The target is biotin--[biotin carboxyl-carrier protein] ligase.

Target sequence: MGFALGLRARAAEYRLVSFESAGSTNAEALKRMRMDERGPLWLATAHQTAGHGRRQRAWISPPGNLACSIIEALKTDHAGAATLGFAAGLALETALRQVSGGAASFSLKWPNDVLANGAKLGGILIEAEATPDGLAAVVGMGVNVVAAPEGTPYPAISLQALGIATDAETLFTALTDAWAEWFEVWDHGRGFEAIRTQWLIRAAGLGAPIQVRQGDRVIDGVFETIDEAGRLIVSRNGESTKVAAGDVYFGAAMSAGAA

Starting minibinder: MKRIEFKTVYDLKVLLKILEKYGIDIEEFLNSDAFKQFLSKEERKELAEVFKEIAETDIDAELTMSTTYYEDEENNVISLRKSPKLRRLKR

Predicted structure:
Amino acid sequence: MGFALGLRARAAEYRLVSFESAGSTNAEALKRMRMDERGPLWLATAHQTAGHGRRQRAWISPPGNLACSIIEALKTDHAGAATLGFAAGLALETALRQVSGGAASFSLKWPNDVLANGAKLGGILIEAEATPDGLAAVVGMGVNVVAAPEGTPYPAISLQALGIATDAETLFTALTDAWAEWFEVWDHGRGFEAIRTQWLIRAAGLGAPIQVRQGDRVIDGVFETIDEAGRLIVSRNGESTKVAAGDVYFGAAMSAGAA
Amino acid sequence: MKRIEFKTVYDLKVLLKILEKYGIDIEEFLNSDAFKQFLSKEERKELAEVFKEIAETDIDAELTMSTTYYEDEENNVISLRKSPKLRRLKR
């Protein structure tokens, strides 16, 4: 297995455990955290156990999509920790730009998605827990390198579908260095103002009409900003709504037309 | 192959006010991956001129973005295209 830390991550004394296959790197990371691991520790895999296809044939998933998690000890409370996902988004976007050489355009969709050419390429999942030493987080990141999931509610894509010749290991190496940099800028929440500014520049839909879906509830308005707590600010008729969670959609679907 | 289209209309005065209010450099934003993927170099130049006109003469203007996704038989996005339309509403 060819996972390796980048030079900056090694200099910052990050560690790495790689898996030939795993169910969930976040689950593996949480298990270790509960057994007193505080990081900084990366867990990574690109290999799923061979799956079974539909009733007509065996289907084996190729090794290839990146799944990884980073364990970090945090020197902040839950409110500060809520902003860490934006640093993770910046790290993913930075790594993707580096390995893609300008072949695609990447953007960030609030709160935890990374887009390529407007379709979902990857996602971030943060799980923070109180420990005897303070708060710790597992930050999971997944990227569709070789294949995108089917039937998603938001359009999804892979790097392979974009014609980008990279692999999970190359992307991971770049990601570990980008993480070391952006985590330092985030500075346990104290640097969130800088993170927010850089995130907004890369944000999908800033200044556009959006729809935020929270189950059956729909909030419509213009994507104005994200606030100091990482909440989405949606404005309508001069009034602002703060949204802590939800799924953002852009524009309205048009009827199918001639291609 | 399936074709799916989304349409968004930016009110450019509103966009400009947001960029200014939150300290986002206009040229940096227009050249960002988040926005640049919509527009050619020539289209970005025209948009920058429209922002200048908004600031100097308070015109109204819109940018309409039609985003088209092309999907294979299994609903995987295999390409997308963005079709910007820039329109001045008052002069």

All structures and effects described here are computed rather than measured, and rest on how a prediction model rates the interface.

Q: What does F6I, in the binder's first strand, do to the starting design?

A: It is predicted to be very harmful. F6 only grazes target F250, A252 and M254, yet with isoleucine the model cannot place the binder reliably. Such light contacts do not explain the loss, and the start remains the reference.

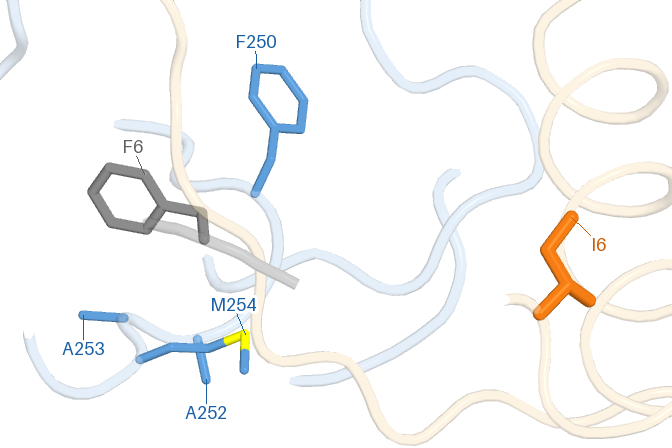
F6I overlaid on the earlier pose near target F250, A252 and M254, with the old side chain gray, the new one orange and target residues blue. The close-ups each come from a single predicted structure, whose polar contacts are dashed; the text follows the consensus of the predictions, so the two can differ.

Q: How does the neighboring K7L fare?

A: It scores far below the reference and is dropped. K7 makes a backbone-to-backbone hydrogen bond with target A252. Leucine could in principle keep that bond, so it is unclear why no dependable complex emerges.

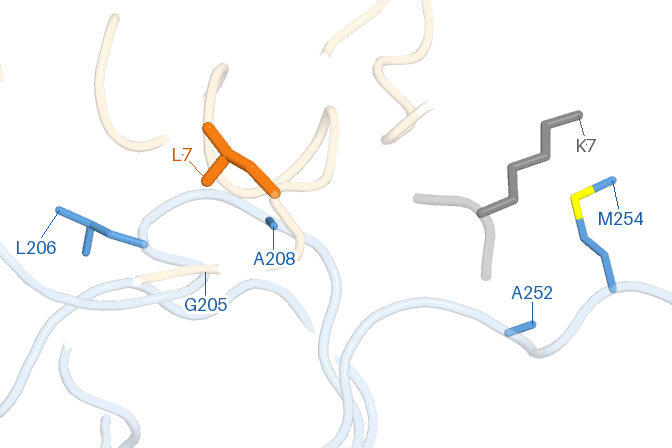
K7L overlaid on the earlier pose near target L206, A208 and A252.

Q: What about F6I+V14T+V77I+L80I?

A: The calculation favors this design, which becomes the reference. I6 rests against target P155 and F250, and loop residue I77 adds P155 to its contact with I157, plausibly extending a hydrophobic patch. Helix residue 14 still skims target V222, while strand residue 80 loosens against N117. F6I was harmful alone, so its effect appears to depend on its companions.

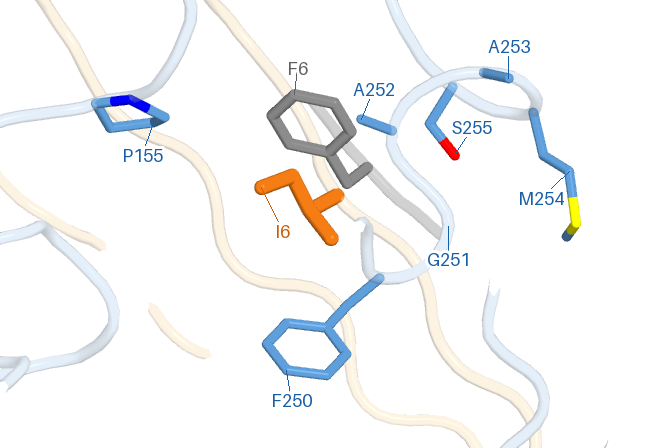
F6I beside target P155 and F250.

Q: What follows from K2Q+I4G+E5F+A34L?

A: The modelled interaction gets weaker, and the set is discarded. In the first strand, Q2 stays off the target, G4 brushes target M254, and F5 gains packing and a backbone hydrogen bond there. In the third helix, residue 34 shifts from target R202 to A204, and binder D33 loses its salt bridge with target R97. That disturbance may outweigh the gains.

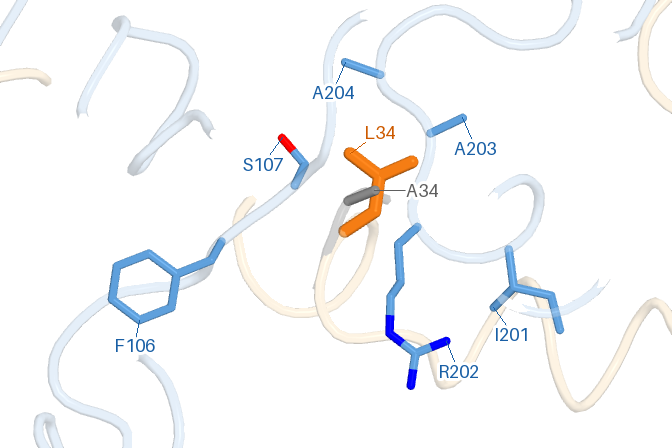
A34L near target R202 and A204.

Q: How does E5D+I18E+L19W+Q37D perform?

A: It is strongly disfavored, has no trustworthy placement and is not kept. In the reference's first helix, I18 lies against target L206 and E224, so glutamate would put a charge beside a hydrophobic group and another acid. The substitutions at the light contacts 5 and 19, or at Q37 beside target S105, could also contribute.

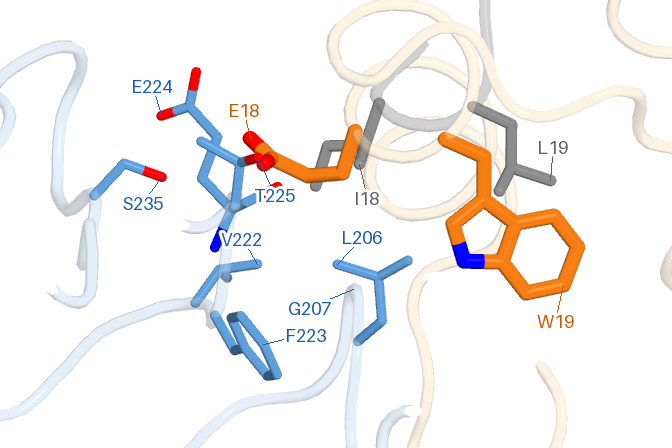
I18E and L19W overlaid on the earlier pose near target L206 and E224.

Q: What is the effect of V50I, in the fourth helix?

A: It is predicted to be harmless, with no clear gain, so V50 stays. Neither side chain touches the target consistently. Contacts shift elsewhere, including loss of binder D33's salt bridge, which suggests that bridge is dispensable.

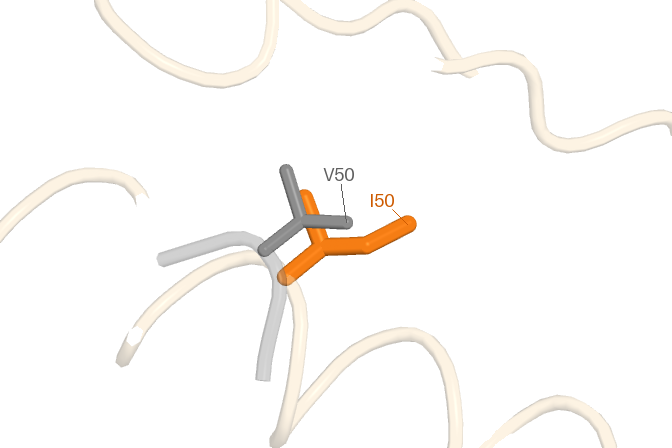
V50I, with no target residue close enough to draw.

Q: Where does E5L+I18E+D33L+I80R land?

A: It scores far below the reference and is set aside. The binder docks differently: E18 leaves target L206 and E224 for P209, G251 and the backbone of A252 and A253. L33 moves to target L206, L5 grazes S105, and R80 has no stable partner. These new contacts apparently fail to replace the original arrangement.

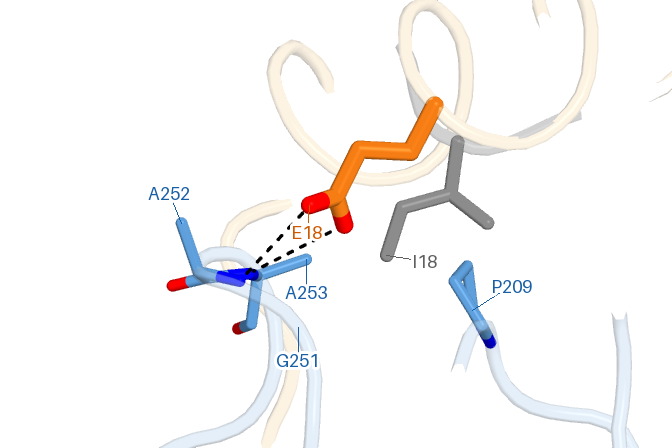
I18E near target P209 and G251 to A253, with the old binder overlaid on the new pose.

Q: What happens with Y10D, in the first strand?

A: The modelled interaction gets much weaker, the docking becomes uncertain, and tyrosine stays. Its ring covers target G207 and A208. Aspartate is short and charged, probably a poor match for that small, nonpolar surface.

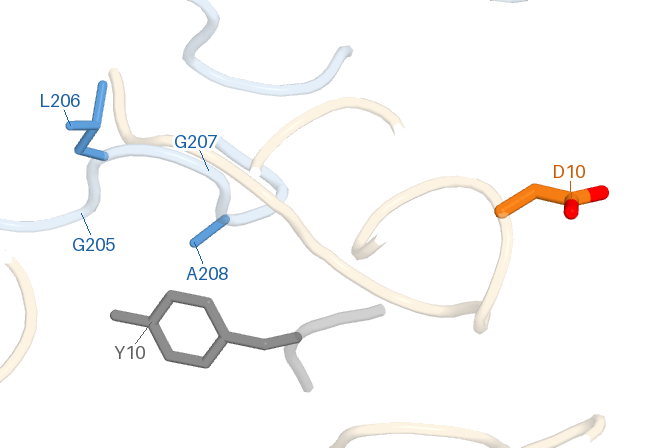
Y10D overlaid on the earlier pose near target G207 and A208.

Q: How does the calculation treat D33H+Y69T?

A: The pair is disfavored and dropped. H33 trades contacts with target R97 and S105 for a hydrogen bond to the A203 backbone. In the second strand, T69 seems too short to keep tyrosine's contacts with target N117, G118 and P155. Binder F29 and A34 lose packing too, so the cause may be shared.

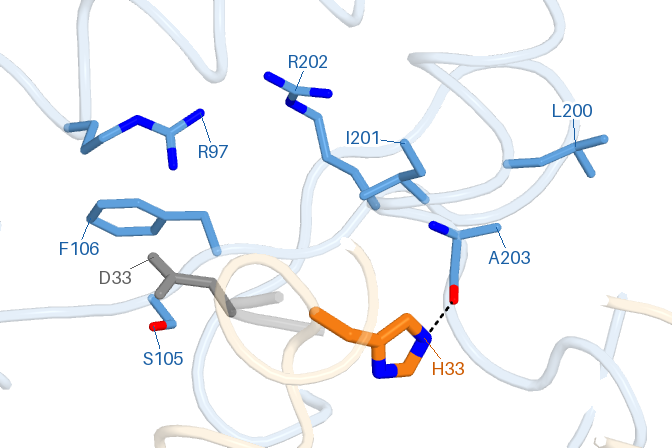
D33H near target R97, S105 and A203.

Q: What comes of E20K+A34N?

A: It is predicted to be helpful and becomes the reference. Where alanine simply leaned on target R202, N34 hydrogen-bonds to S107 and the backbone of R202 and A203. An amide suits these polar groups and is the likelier contributor, since helix residue 20 has no lasting target contact, though neither substitution is tested alone.

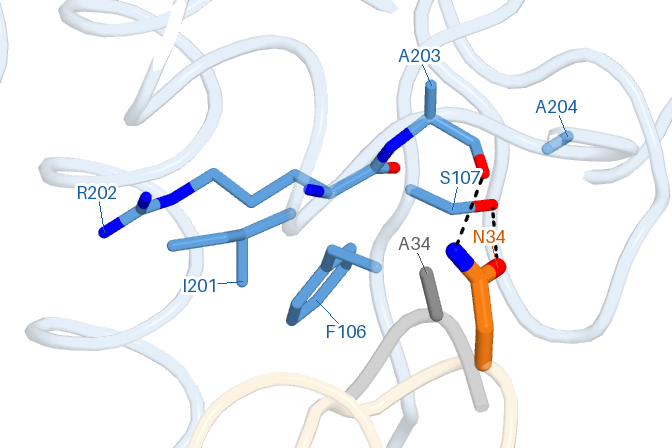
A34N among target S107, R202 and A203.

Q: What does Y22K, in the first helix, change?

A: The design scores far below the reference, so Y22 is retained. Tyrosine hydrogen-bonds to target E224 and lies across E224 and T225. Lysine keeps only T225 and brings its positive charge near target R196, so lost contacts and repulsion probably both matter.

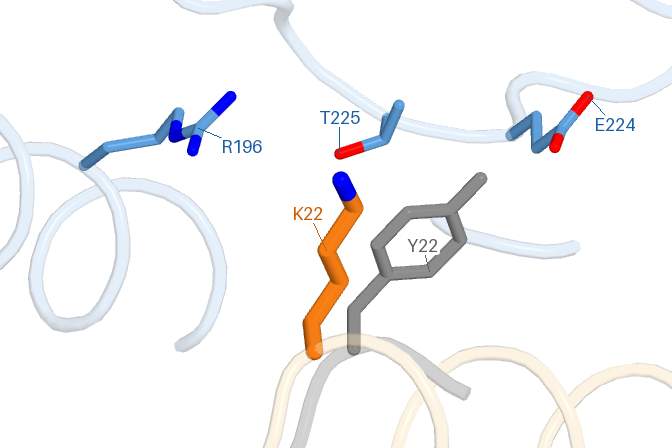
Y22K near target R196, E224 and T225.

Q: How does K20E+Q37M compare?

A: The modelled interaction gets weaker, and the reference stands. Residue 20 remains off the target, while M37 adds target A104 to its S105 contact. However, binder I6, F29 and Y69 lose packing with target F250, L206 and P155 respectively, suggesting a local gain at a wider cost.

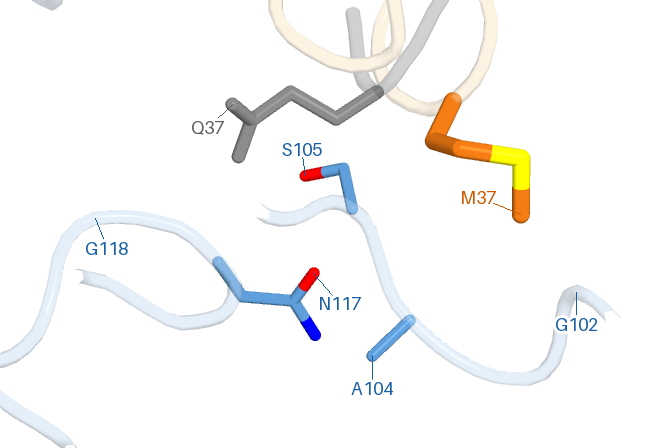
Q37M beside target A104 and S105.

Q: What is the result of K7E+Y10L?

A: It is predicted to be harmful and is not adopted. L10 still covers target G207 and A208, while residue 7's light contacts shrink to G251. Binder I6 loses target Y154 and F250, and N34 loses its bond to S107. Either substitution could have unsettled the strand.

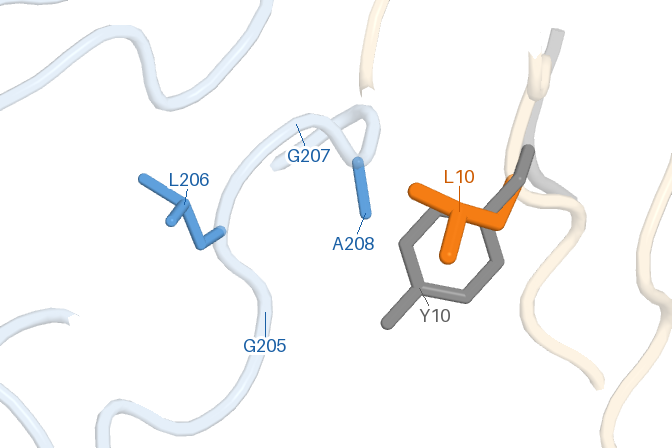
Y10L beside target G207 and A208.

Q: What does Y69F do?

A: The modelled interaction gets stronger, and this design becomes the reference. Removing the hydroxyl ends hydrogen bonds to the backbone of target N117 and G118, but the ring nestles against G118, A119 and P155. Together with the earlier threonine design, this suggests the ring matters more than the hydroxyl.

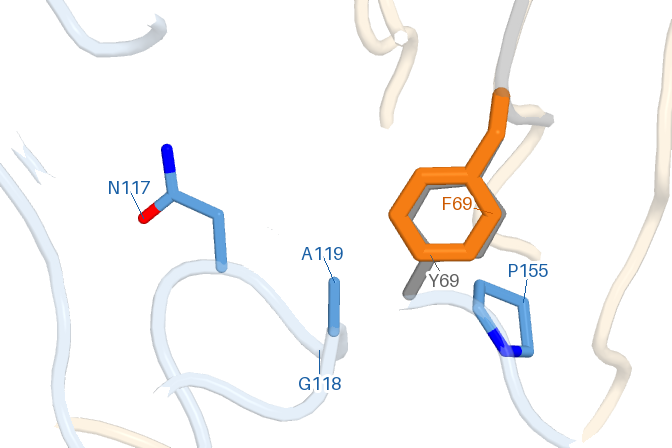
Y69F against target G118, A119 and P155.

Q: How does T8Q+F29L turn out?

A: It scores level with the reference, which is unchanged. Strand residue 8 firms up its contact with target F250, while residue 29, in the second helix, moves from L206 to I201. Binder I18, S32 and N34 each lose contact, so gains and losses may cancel.

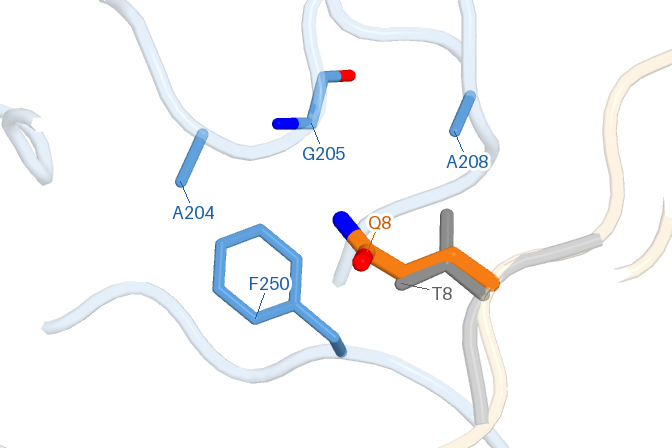
T8Q near target A208 and F250.

Q: And T8Q+E62I?

A: The pair is predicted to be harmless but is not carried forward. Q8 again meets target F250, and residue 62, in the second strand, has no regular target partner before or after. The added contact appears to bring little.

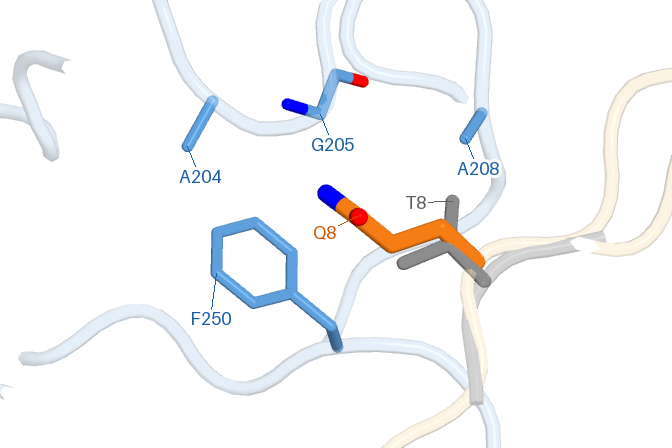
T8Q beside target A208 and F250.

Q: What happens with E5A+L15E+I24R+N76L?

A: The calculation strongly disfavors it, finding no reliable binding position, and it is dropped. Loop residue I24 had rested on target L200, and helix residue L15 had skimmed L206 and G207. Charges probably suit this hydrophobic surface poorly. E5 and N76 had little or no target contact, but their substitutions cannot be ruled out.

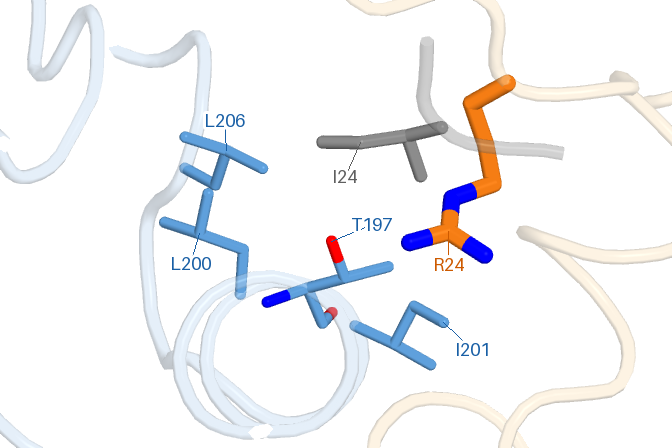
I24R overlaid on the earlier pose near target L200, I201 and L206.

The best design carries F6I+V14T+E20K+A34N+Y69F+V77I+L80I and scores far above the start, with a confidently predicted interface.

Final sequence: MKRIEIKTVYDLKTLLKILKKYGIDIEEFLNSDNFKQFLSKEERKELAEVFKEIAETDIDAELTMSTTFYEDEENNIISIRKSPKLRRLKR

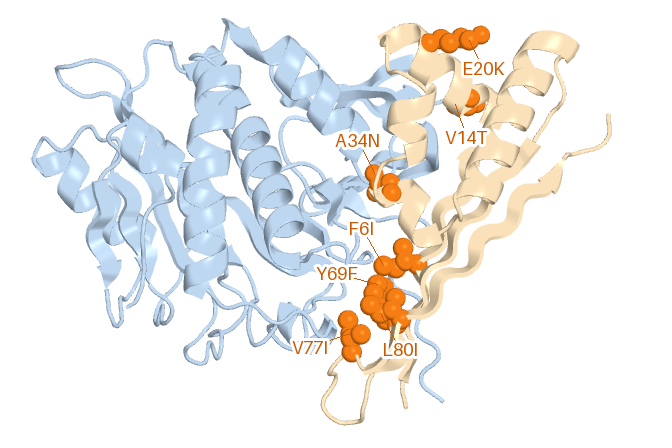
The final complex, with the target pale blue, the binder pale orange and side chains that differ from the start as orange spheres.

The predictions favor hydrophobic cover in two places. Binder I6, F69 and I77 gather around target P155, although I6 is favored only in combination. Binder I18, I24 and F29 cover target L200 and L206, with leucine tolerated at 29 alongside T8Q. Binder Y10 caps target G207 and A208.

Polar groups are favored where they have partners: binder K21 and Y22 at target E224, and N34 at target S107 and the nearby backbone. Binder K7, which pairs with the target backbone, is best left as lysine.

The calculations argue against Y10D, Y22K and K7L, and, less directly, against charges at binder positions 15, 18 and 24 or a small side chain at 69. Extra contacts at 5, 8 or 37 bring no predicted gain in the combinations tried.